Side-chain substitutions in a nanobody against a bacterial ABM domain-containing protein

The target is an ABM domain-containing protein from bacteria, with the sequence: MLIIEGWLHFAPGEIDKFAEAARIMVEATHQEEGCLHYSFARDMANPDILRIAERWTDDAALDAHLTSPHMAAFGAGLAQVERIGADIRLYNGDEVRRIM

The starting nanobody, numbered sequentially rather than by an antibody scheme, is: QVQLVESGGGLVQAGGSLRLSCAASGRTFSELVMAWFRQAPGKEREFVAAVKPDGRTNYADSVKGRFTISRDNAKNTVFLQMNSLKPEDTAVYYCAAAEDFYLFWLNPGEGYWGQGTQVTVSS

A model of the two together, with the target as the first chain:
């Protein structure tokens, strides 16, 4: 299982300009085969930070996501807003157990 | 530092074929994701095809079954075989390289880009 987590840090006030593009990306991505989880969320401690959480069945599923039209649209939307930082990491791992 | 030079573009009639080449100079070619993008006048740059270091390939839906990407790590070269060309394939084709595919979307300035080669498909 592939796990992606991280954050995008937008310049003050810019994150709201990106909200529609982010929503569209989440909705389209949920239709993809091999998407186990896909979520964008606003950070409770810093409202200019967008948190990212994703789980994918395998490399083929993630590859299809990265080459999709909605990924390209997401990238175009991201280019229109000012970002001041980012940290996004990919892990290969398995679920140990479901706690809740 | 990687430098990329495209060749093989030109004018072709609809239904024809072209083979694009991209010569890479510098180190680390075998460790990079190699890709082709294209840009038509007045449109945004769009993804065409990619080949990863492990040999896995991906294609835009609009070119699947018609285009084939391949790489020759011994010659530091990536190719795009374009068959059954259509007028909507008319664009400048760019060779691109990055350490991770995400960089093409999230931070394209950390990637390497060629100068482009014109492909024109006449009806």
């Amino acid at each position: 299982m592939l796990i992606i987590e991280g954050w995008l840090h937008f310049a003050p006030g810019e994150i709201d300009k990106f909200a529609e593009a982010a929503r569209i990306m989440v909705e389209a991505t949920h239709q993809e085969e091999g998407c186990l989880h896909y979520s964008f969320a606003r950070d409770m401690a810093n409202p200019d930070i967008l948190r990212i959480a994703e789980r994918w069945t395998d490399d083929a599923a993630l590859d299809a996501h990265l080459t999709s039209p909605h990924m390209a649209a997401f990238g175009a939307g991201l280019a229109q807003v000012e970002r001041i930082g980012a940290d996004i990491r990919l892990y290969n791992g398995d679920e140990v157990r479901r706690i809740m | 530092q990687v430098q990329l030079v495209e060749s093989g573009g030109g004018l072709v009639q609809a239904g024809g074929s072209l083979r694009l080449s991209c010569a890479a100079s510098g180190r680390t070619f075998s460790e990079l994701v190699m890709a082709w993008f294209r840009q038509a006048p007045g449109k945004e740059r769009e993804f065409v095809a990619a080949v990863k270091p492990d040999g896995r390939t991906n294609y835009a839906d609009s070119v699947k079954g018609r285009f084939t990407i391949s790489r020759d790590n011994a010659k530091n070269t990536v190719f795009l075989q374009m068959n059954s060309l259509k007028p909507e394939d008319t664009a400048v084709y760019y060779c691109a390289a990055a350490e991770d595919f995400y960089l093409f979307w999230l931070n394209p300035g950390e990637g390497y880009w060629g100068q482009g080669t014109q492909v024109t498909v006449s009806s």

Every structure and binding outcome described here is a computational prediction, and none has been measured.

The first trial, Y59F, is predicted to leave binding to the target essentially unchanged. Tyr59, in the binder's CDR2 loop, only grazes target Thr67, and phenylalanine makes no lasting contact. The hydroxyl therefore seems to contribute little, and the starting design remains the running best.

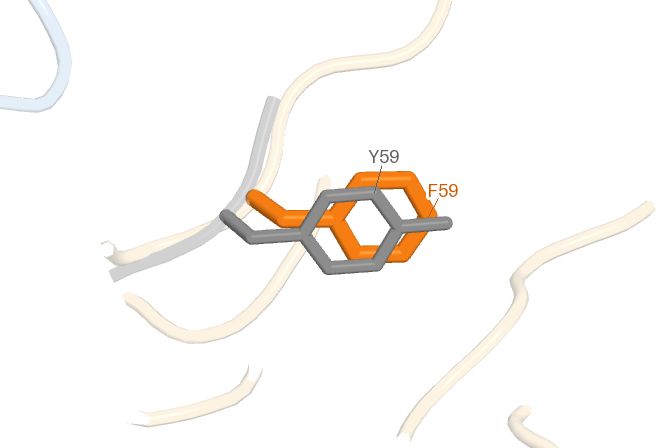
Y59F, with the old side chain gray and the new one orange; target residues, blue in close-ups, are too distant to be drawn here. Dashes in these pictures mark polar contacts in a single prediction; some don't hold up in repeat predictions, and the text doesn't count them.

In the second trial, L106Y, predicted affinity improves over the running best. Leu106 in CDR3 holds target Arg83 through a backbone hydrogen bond. Tyrosine keeps that bond and also settles against target Leu8, Met71, Phe74, Leu78 and Ile88, so its ring probably fills a hydrophobic pocket that leucine leaves largely empty. The substitution is carried forward.

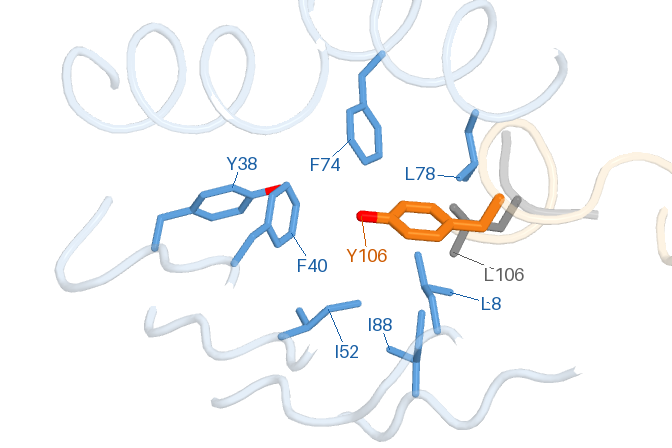
L106Y among target Leu8, Tyr38, Phe40, Ile52, Phe74, Leu78 and Ile88.

What W105L/Y106K does to this binder is to lower its predicted affinity sharply. In the running best, CDR3 residue Trp105 hydrogen-bonds to the backbone of target Leu66 and rests against Met71 and Ala72. The variant cannot be placed reliably on the target. Losing the indole and bringing a charge to a nonpolar pocket could each be costly, and this trial does not separate them.

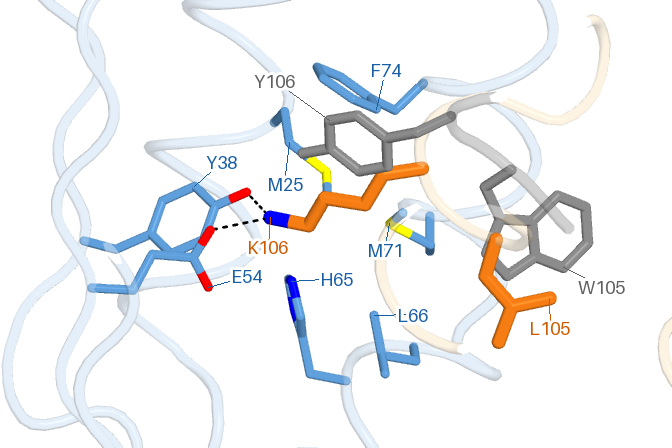
W105L/Y106K with target residues including Tyr38, Glu54, Leu66, Met71 and Phe74.

The modelled grip of the K52H variant on the target tightens. Lys52 in CDR2 forms a salt bridge with target Asp63, which histidine scarcely reaches. Instead, binder Asn58 gains a hydrogen bond to Asp63, and binder Phe101 packs against it. Meanwhile, binder Asp54 comes near the like-charged target Asp59, and Trp105 loses its bond to target Leu66 and its contact with Ala72. Histidine may let its neighbours engage Asp63 better, though such mixed changes do not fully explain the gain. K52H joins L106Y in the running best.

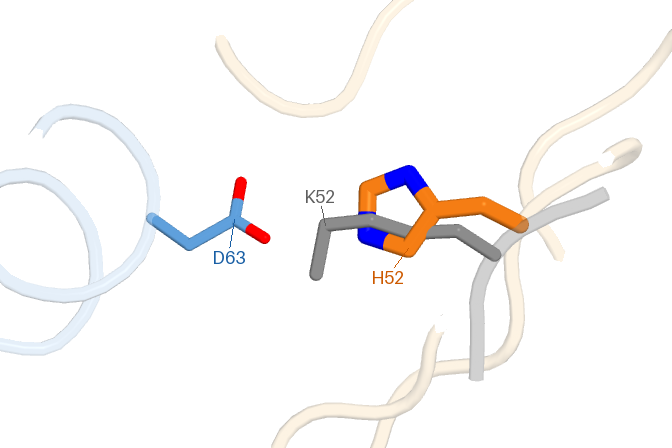
K52H beside target Asp63.

F101L/Y102R merits attention because it improves predicted binding. In CDR3, Leu101 covers the same target residues as phenylalanine: Asp63, Leu66 and Thr67. Arg102 preserves the tyrosine's packing against target Ile4, Leu66 and Ile88, and turns a hydrogen bond with Glu54 into a salt bridge. Its long stem and charged tip plausibly suit a nonpolar patch with an adjoining acid.

Elsewhere, binder Trp105 regains its backbone bond to Leu66 and its contact with Ala72 but stops packing against Leu66, and Tyr106 gives up a hydrogen bond to target Tyr38. Neither substitution can be credited alone, and both are carried forward.

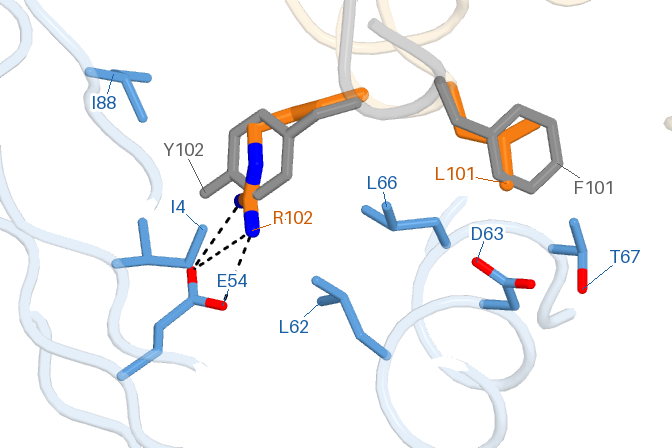
F101L/Y102R with target Ile4, Glu54, Leu62, Asp63, Leu66, Thr67 and Ile88.

With Y106Q, the binder is expected to hold the target less firmly. Glutamine hydrogen-bonds to target Arg83 but makes none of the ring's hydrophobic contacts, and binder Arg102 parts from target Ile4. A flexible polar side chain appears to be a poor exchange for a filled pocket, and Tyr106 stays.

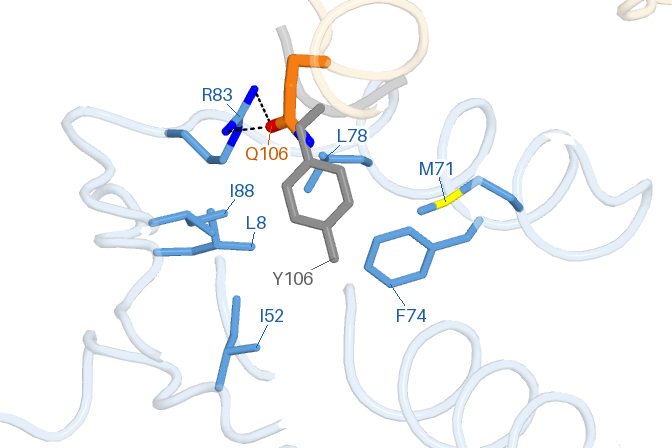
Y106Q with target Leu8, Ile52, Met71, Phe74, Leu78, Arg83 and Ile88.

N58F/R102S greatly weakens predicted binding. In CDR2, Phe58 lies against target Asp63, Ala64 and Thr67 but cannot offer the asparagine's hydrogen bond to Asp63. Ser102 touches only target Leu66, forfeiting Ile4, Ile88 and the salt bridge with Glu54. Binder Arg56 also loses its salt bridge to target Asp59. His52 now bonds to and packs against Asp63, apparently without compensating, and the cost cannot be divided between the substitutions.

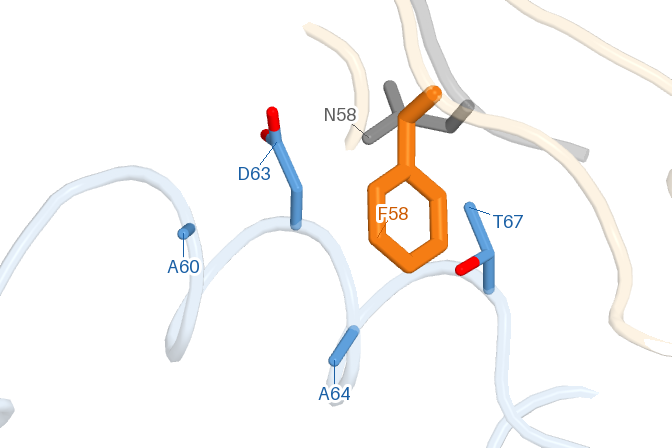
N58F with target Ala60, Asp63, Ala64 and Thr67.

For R56Y/L101M, computed affinity falls far below that of the running best. Arg56 in CDR2 packs against and forms salt bridges with target Asp59 and Asp63, whereas tyrosine touches and hydrogen-bonds to Asp63 alone. Met101 retains only target Leu66, and binder Asn58 lets go of Asp63, while binder Glu44 gains a contact with target Ala76. Both substitutions thin the interface along this helix, so either could be responsible.

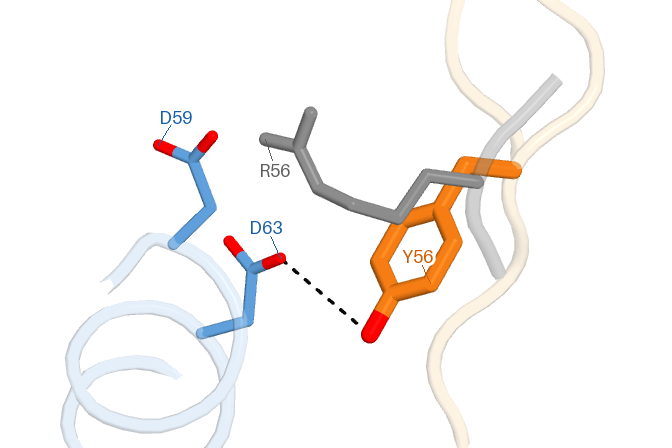
R56Y with target Asp59 and Asp63.

The effect of Y106F on this binder is to lower its predicted affinity. Phenylalanine meets the same pocket residues as tyrosine and keeps the backbone bond to target Arg83, so the contacts do not explain the decline. The hydroxyl seems to matter, although its earlier bond to target Tyr38 is already absent from the running best.

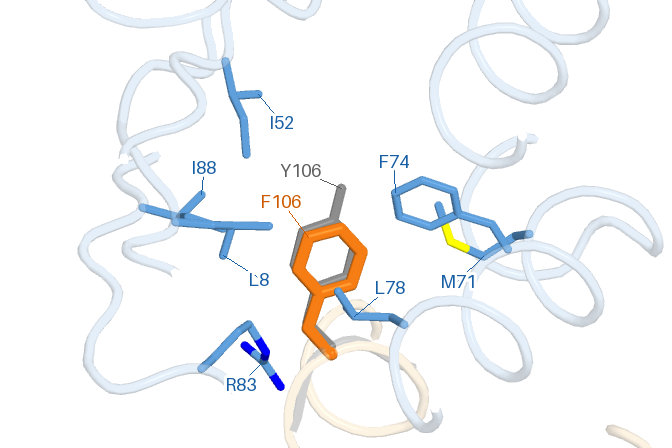
Y106F with target Leu8, Ile52, Met71, Phe74, Leu78, Arg83 and Ile88.

The predicted grip of the Y106S variant loosens. Serine abandons the hydrophobic pocket and only brushes target Arg83, and binder Arg102 again loses target Ile4. A new salt bridge from binder Glu110 to Arg83 does not make up the difference, which suggests that occupying the pocket is worth more than this added charge pair.

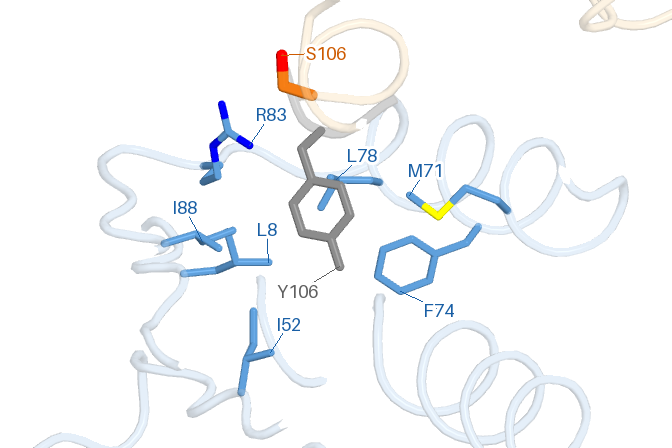
Y106S with target Leu8, Ile52, Met71, Phe74, Leu78, Arg83 and Ile88.

H52N/R102K merits attention because it severely impairs predicted binding. Asn52 gains a hydrogen bond to target Asp63, which histidine hardly touches. Lys102 keeps the salt bridge with target Glu54 and the packing against Leu66 and Ile88, losing only Ile4. These modest changes do not account for so large a drop. Arginine's broader, longer side chain may fit better than lysine, but the substitution at position 52 could equally be the cause.

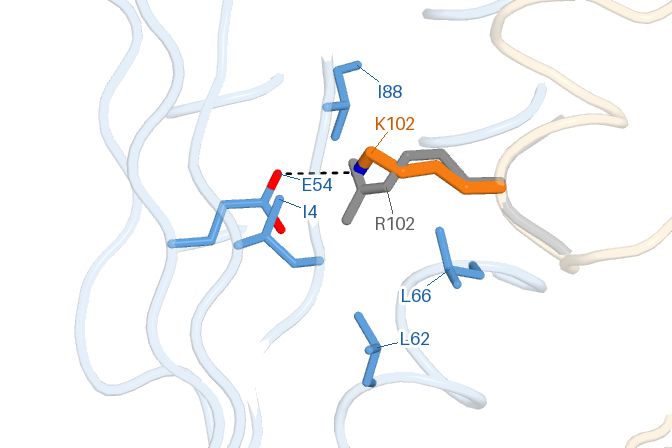
R102K with target Ile4, Glu54, Leu62, Leu66 and Ile88.

With R56L, the modelled binder holds the target far less firmly. Leucine makes only glancing contact with target Asp63, and the arginine's salt bridges and packing with Asp59 and Asp63 disappear. This single substitution isolates position 56 and suggests that the acidic patch calls for a long, positively charged partner.

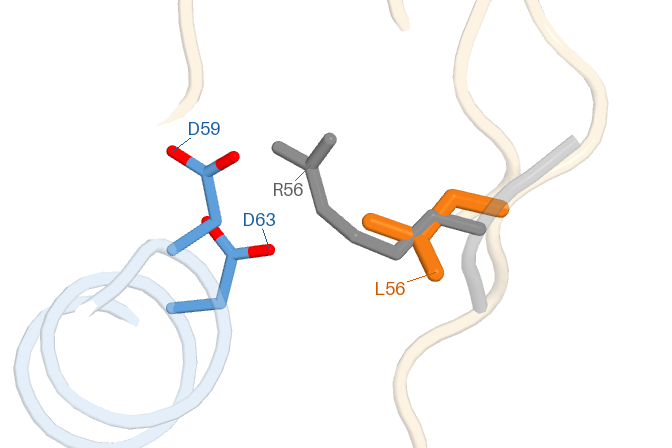
R56L with target Asp59 and Asp63.

L101I markedly weakens computed binding to the target. Leucine spans target Asp63, Leu66 and Thr67, while isoleucine reaches only Leu66. Since the two are equal in size and similarly hydrophobic, shape is the likely explanation: branching next to the backbone may keep isoleucine from lying across the helix.

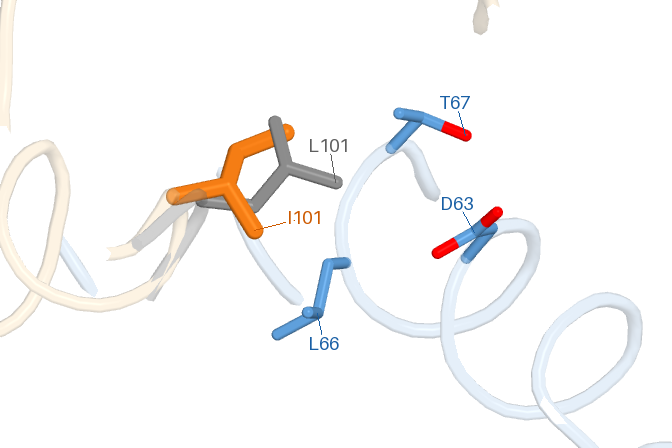
L101I with target Asp63, Leu66 and Thr67.

For R56N/W105L, predicted affinity is greatly diminished relative to the running best. No dependable binding arrangement emerges, so new contacts cannot be described. The substitutions remove the charge that pairs with target Asp59 and Asp63 and the indole NH that bonds to the backbone of Leu66. W105L again comes with another substitution, which leaves its own cost uncertain.

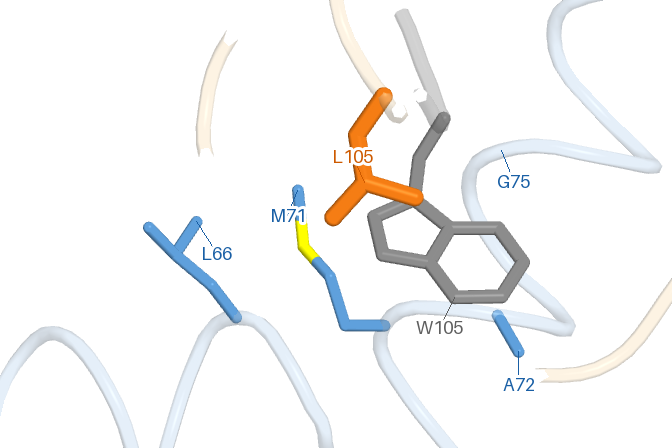
W105L with target Leu66, Met71, Ala72 and Gly75.

What L101S does is to lower predicted affinity steeply. In place of leucine's packing across target Asp63, Leu66 and Thr67, serine merely skims Leu66, and binder Asn58 loses its hydrogen bond to Asp63. Nonpolar bulk at position 101 may thus both cover the helix and steady the nearby CDR2 contact.

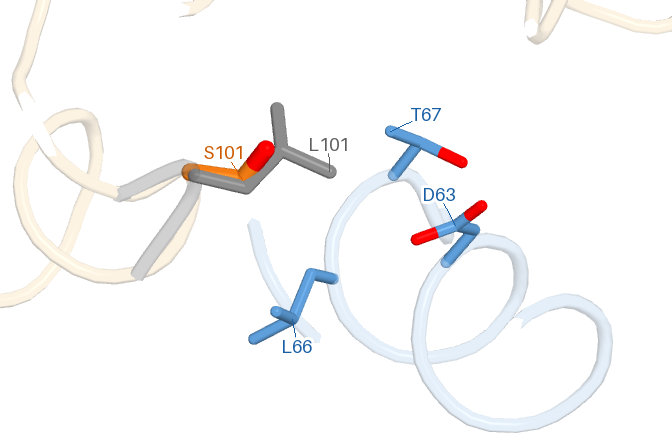
L101S with target Asp63, Leu66 and Thr67.

The computed grip of the R56Y variant loosens considerably. Tyrosine rests against target Asp63 but loses Asp59 and forms no salt bridge, while binder Trp105 picks up a contact with target Gly75. R56Y is thus enough for a large loss without L101M, probably because an aromatic ring cannot replace the charge.

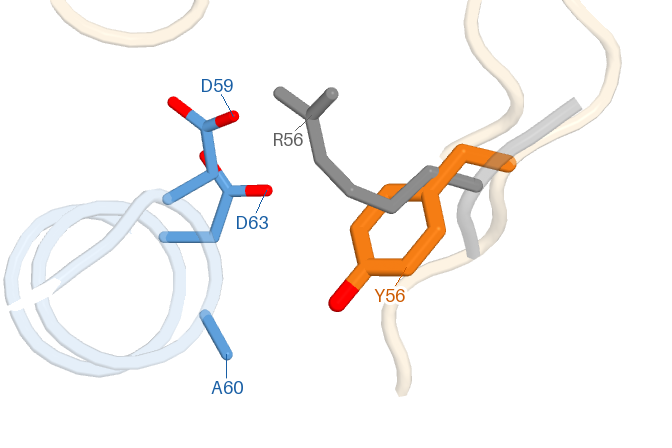
R56Y with target Asp59, Ala60 and Asp63.

N58R/L101G is of interest because it strongly impairs predicted binding. The variant has no well-defined position on the target. Glycine removes the side chain that covers target Asp63, Leu66 and Thr67, and arginine replaces the amide that bonds to Asp63. Given the result with Ser101, glycine alone could explain the loss, so little can be concluded about Arg58.

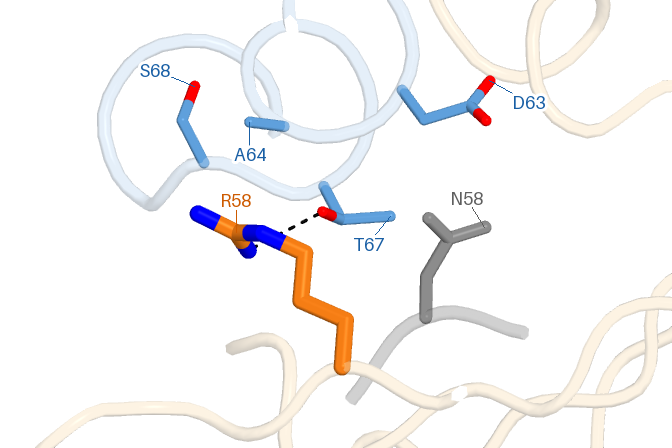
N58R with target Asp63, Ala64, Thr67 and Ser68.

With R56H, the binder is predicted to hold the target less firmly. Histidine offers a hydrogen bond to target Asp63 in place of the salt bridges with Asp59 and Asp63, and binder Trp105 gains contact with target Gly75. The loss is milder than with leucine or tyrosine, but a shorter, mostly neutral side chain still seems unable to serve both acids.

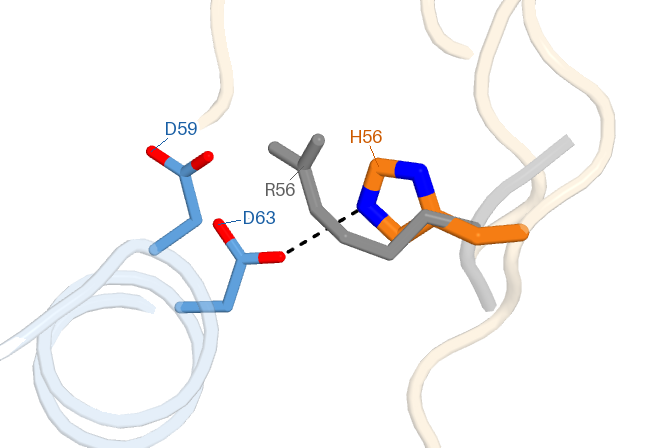
R56H with target Asp59 and Asp63.

The best design overall carries K52H/F101L/Y102R/L106Y. It is predicted to bind far better than the starting nanobody, and its interface is modelled with confidence. Its sequence is: QVQLVESGGGLVQAGGSLRLSCAASGRTFSELVMAWFRQAPGKEREFVAAVHPDGRTNYADSVKGRFTISRDNAKNTVFLQMNSLKPEDTAVYYCAAAEDLRLFWYNPGEGYWGQGTQVTVSS

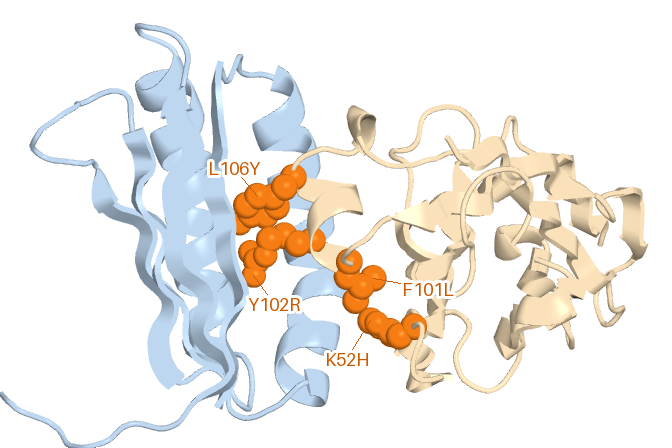
The whole final complex, with the target pale blue, the binder pale orange and the side chains that differ from the start as orange spheres.

The predictions favor a binder that fills the target's hydrophobic pocket and meets its acidic residues with well-placed arginines. At binder position 106, tyrosine best suits the pocket of target Leu8, Met71, Phe74, Leu78 and Ile88, ahead of leucine, glutamine, serine and even phenylalanine. Position 56 calls for arginine against target Asp59 and Asp63, where histidine is costly and leucine or tyrosine much more so. Position 101 needs a nonpolar side chain shaped to span target Asp63, Leu66 and Thr67, as leucine does and isoleucine and serine do not.

Other preferences rest on paired substitutions and are less certain: Arg102 to reach target Glu54 while lying against Ile4, Leu66 and Ile88, Trp105 to bond to the backbone of target Leu66 and cover Met71 and Ala72, and Asn58 to hydrogen-bond to target Asp63. The binder's framework residue Phe47 rests on target Thr67 but is untested. At position 52 the predictions prefer histidine to lysine despite the lost salt bridge, so not every charge pair is worth keeping. They argue most clearly against neutralising position 56, shrinking or beta-branching position 101, and leaving the pocket at position 106 unfilled.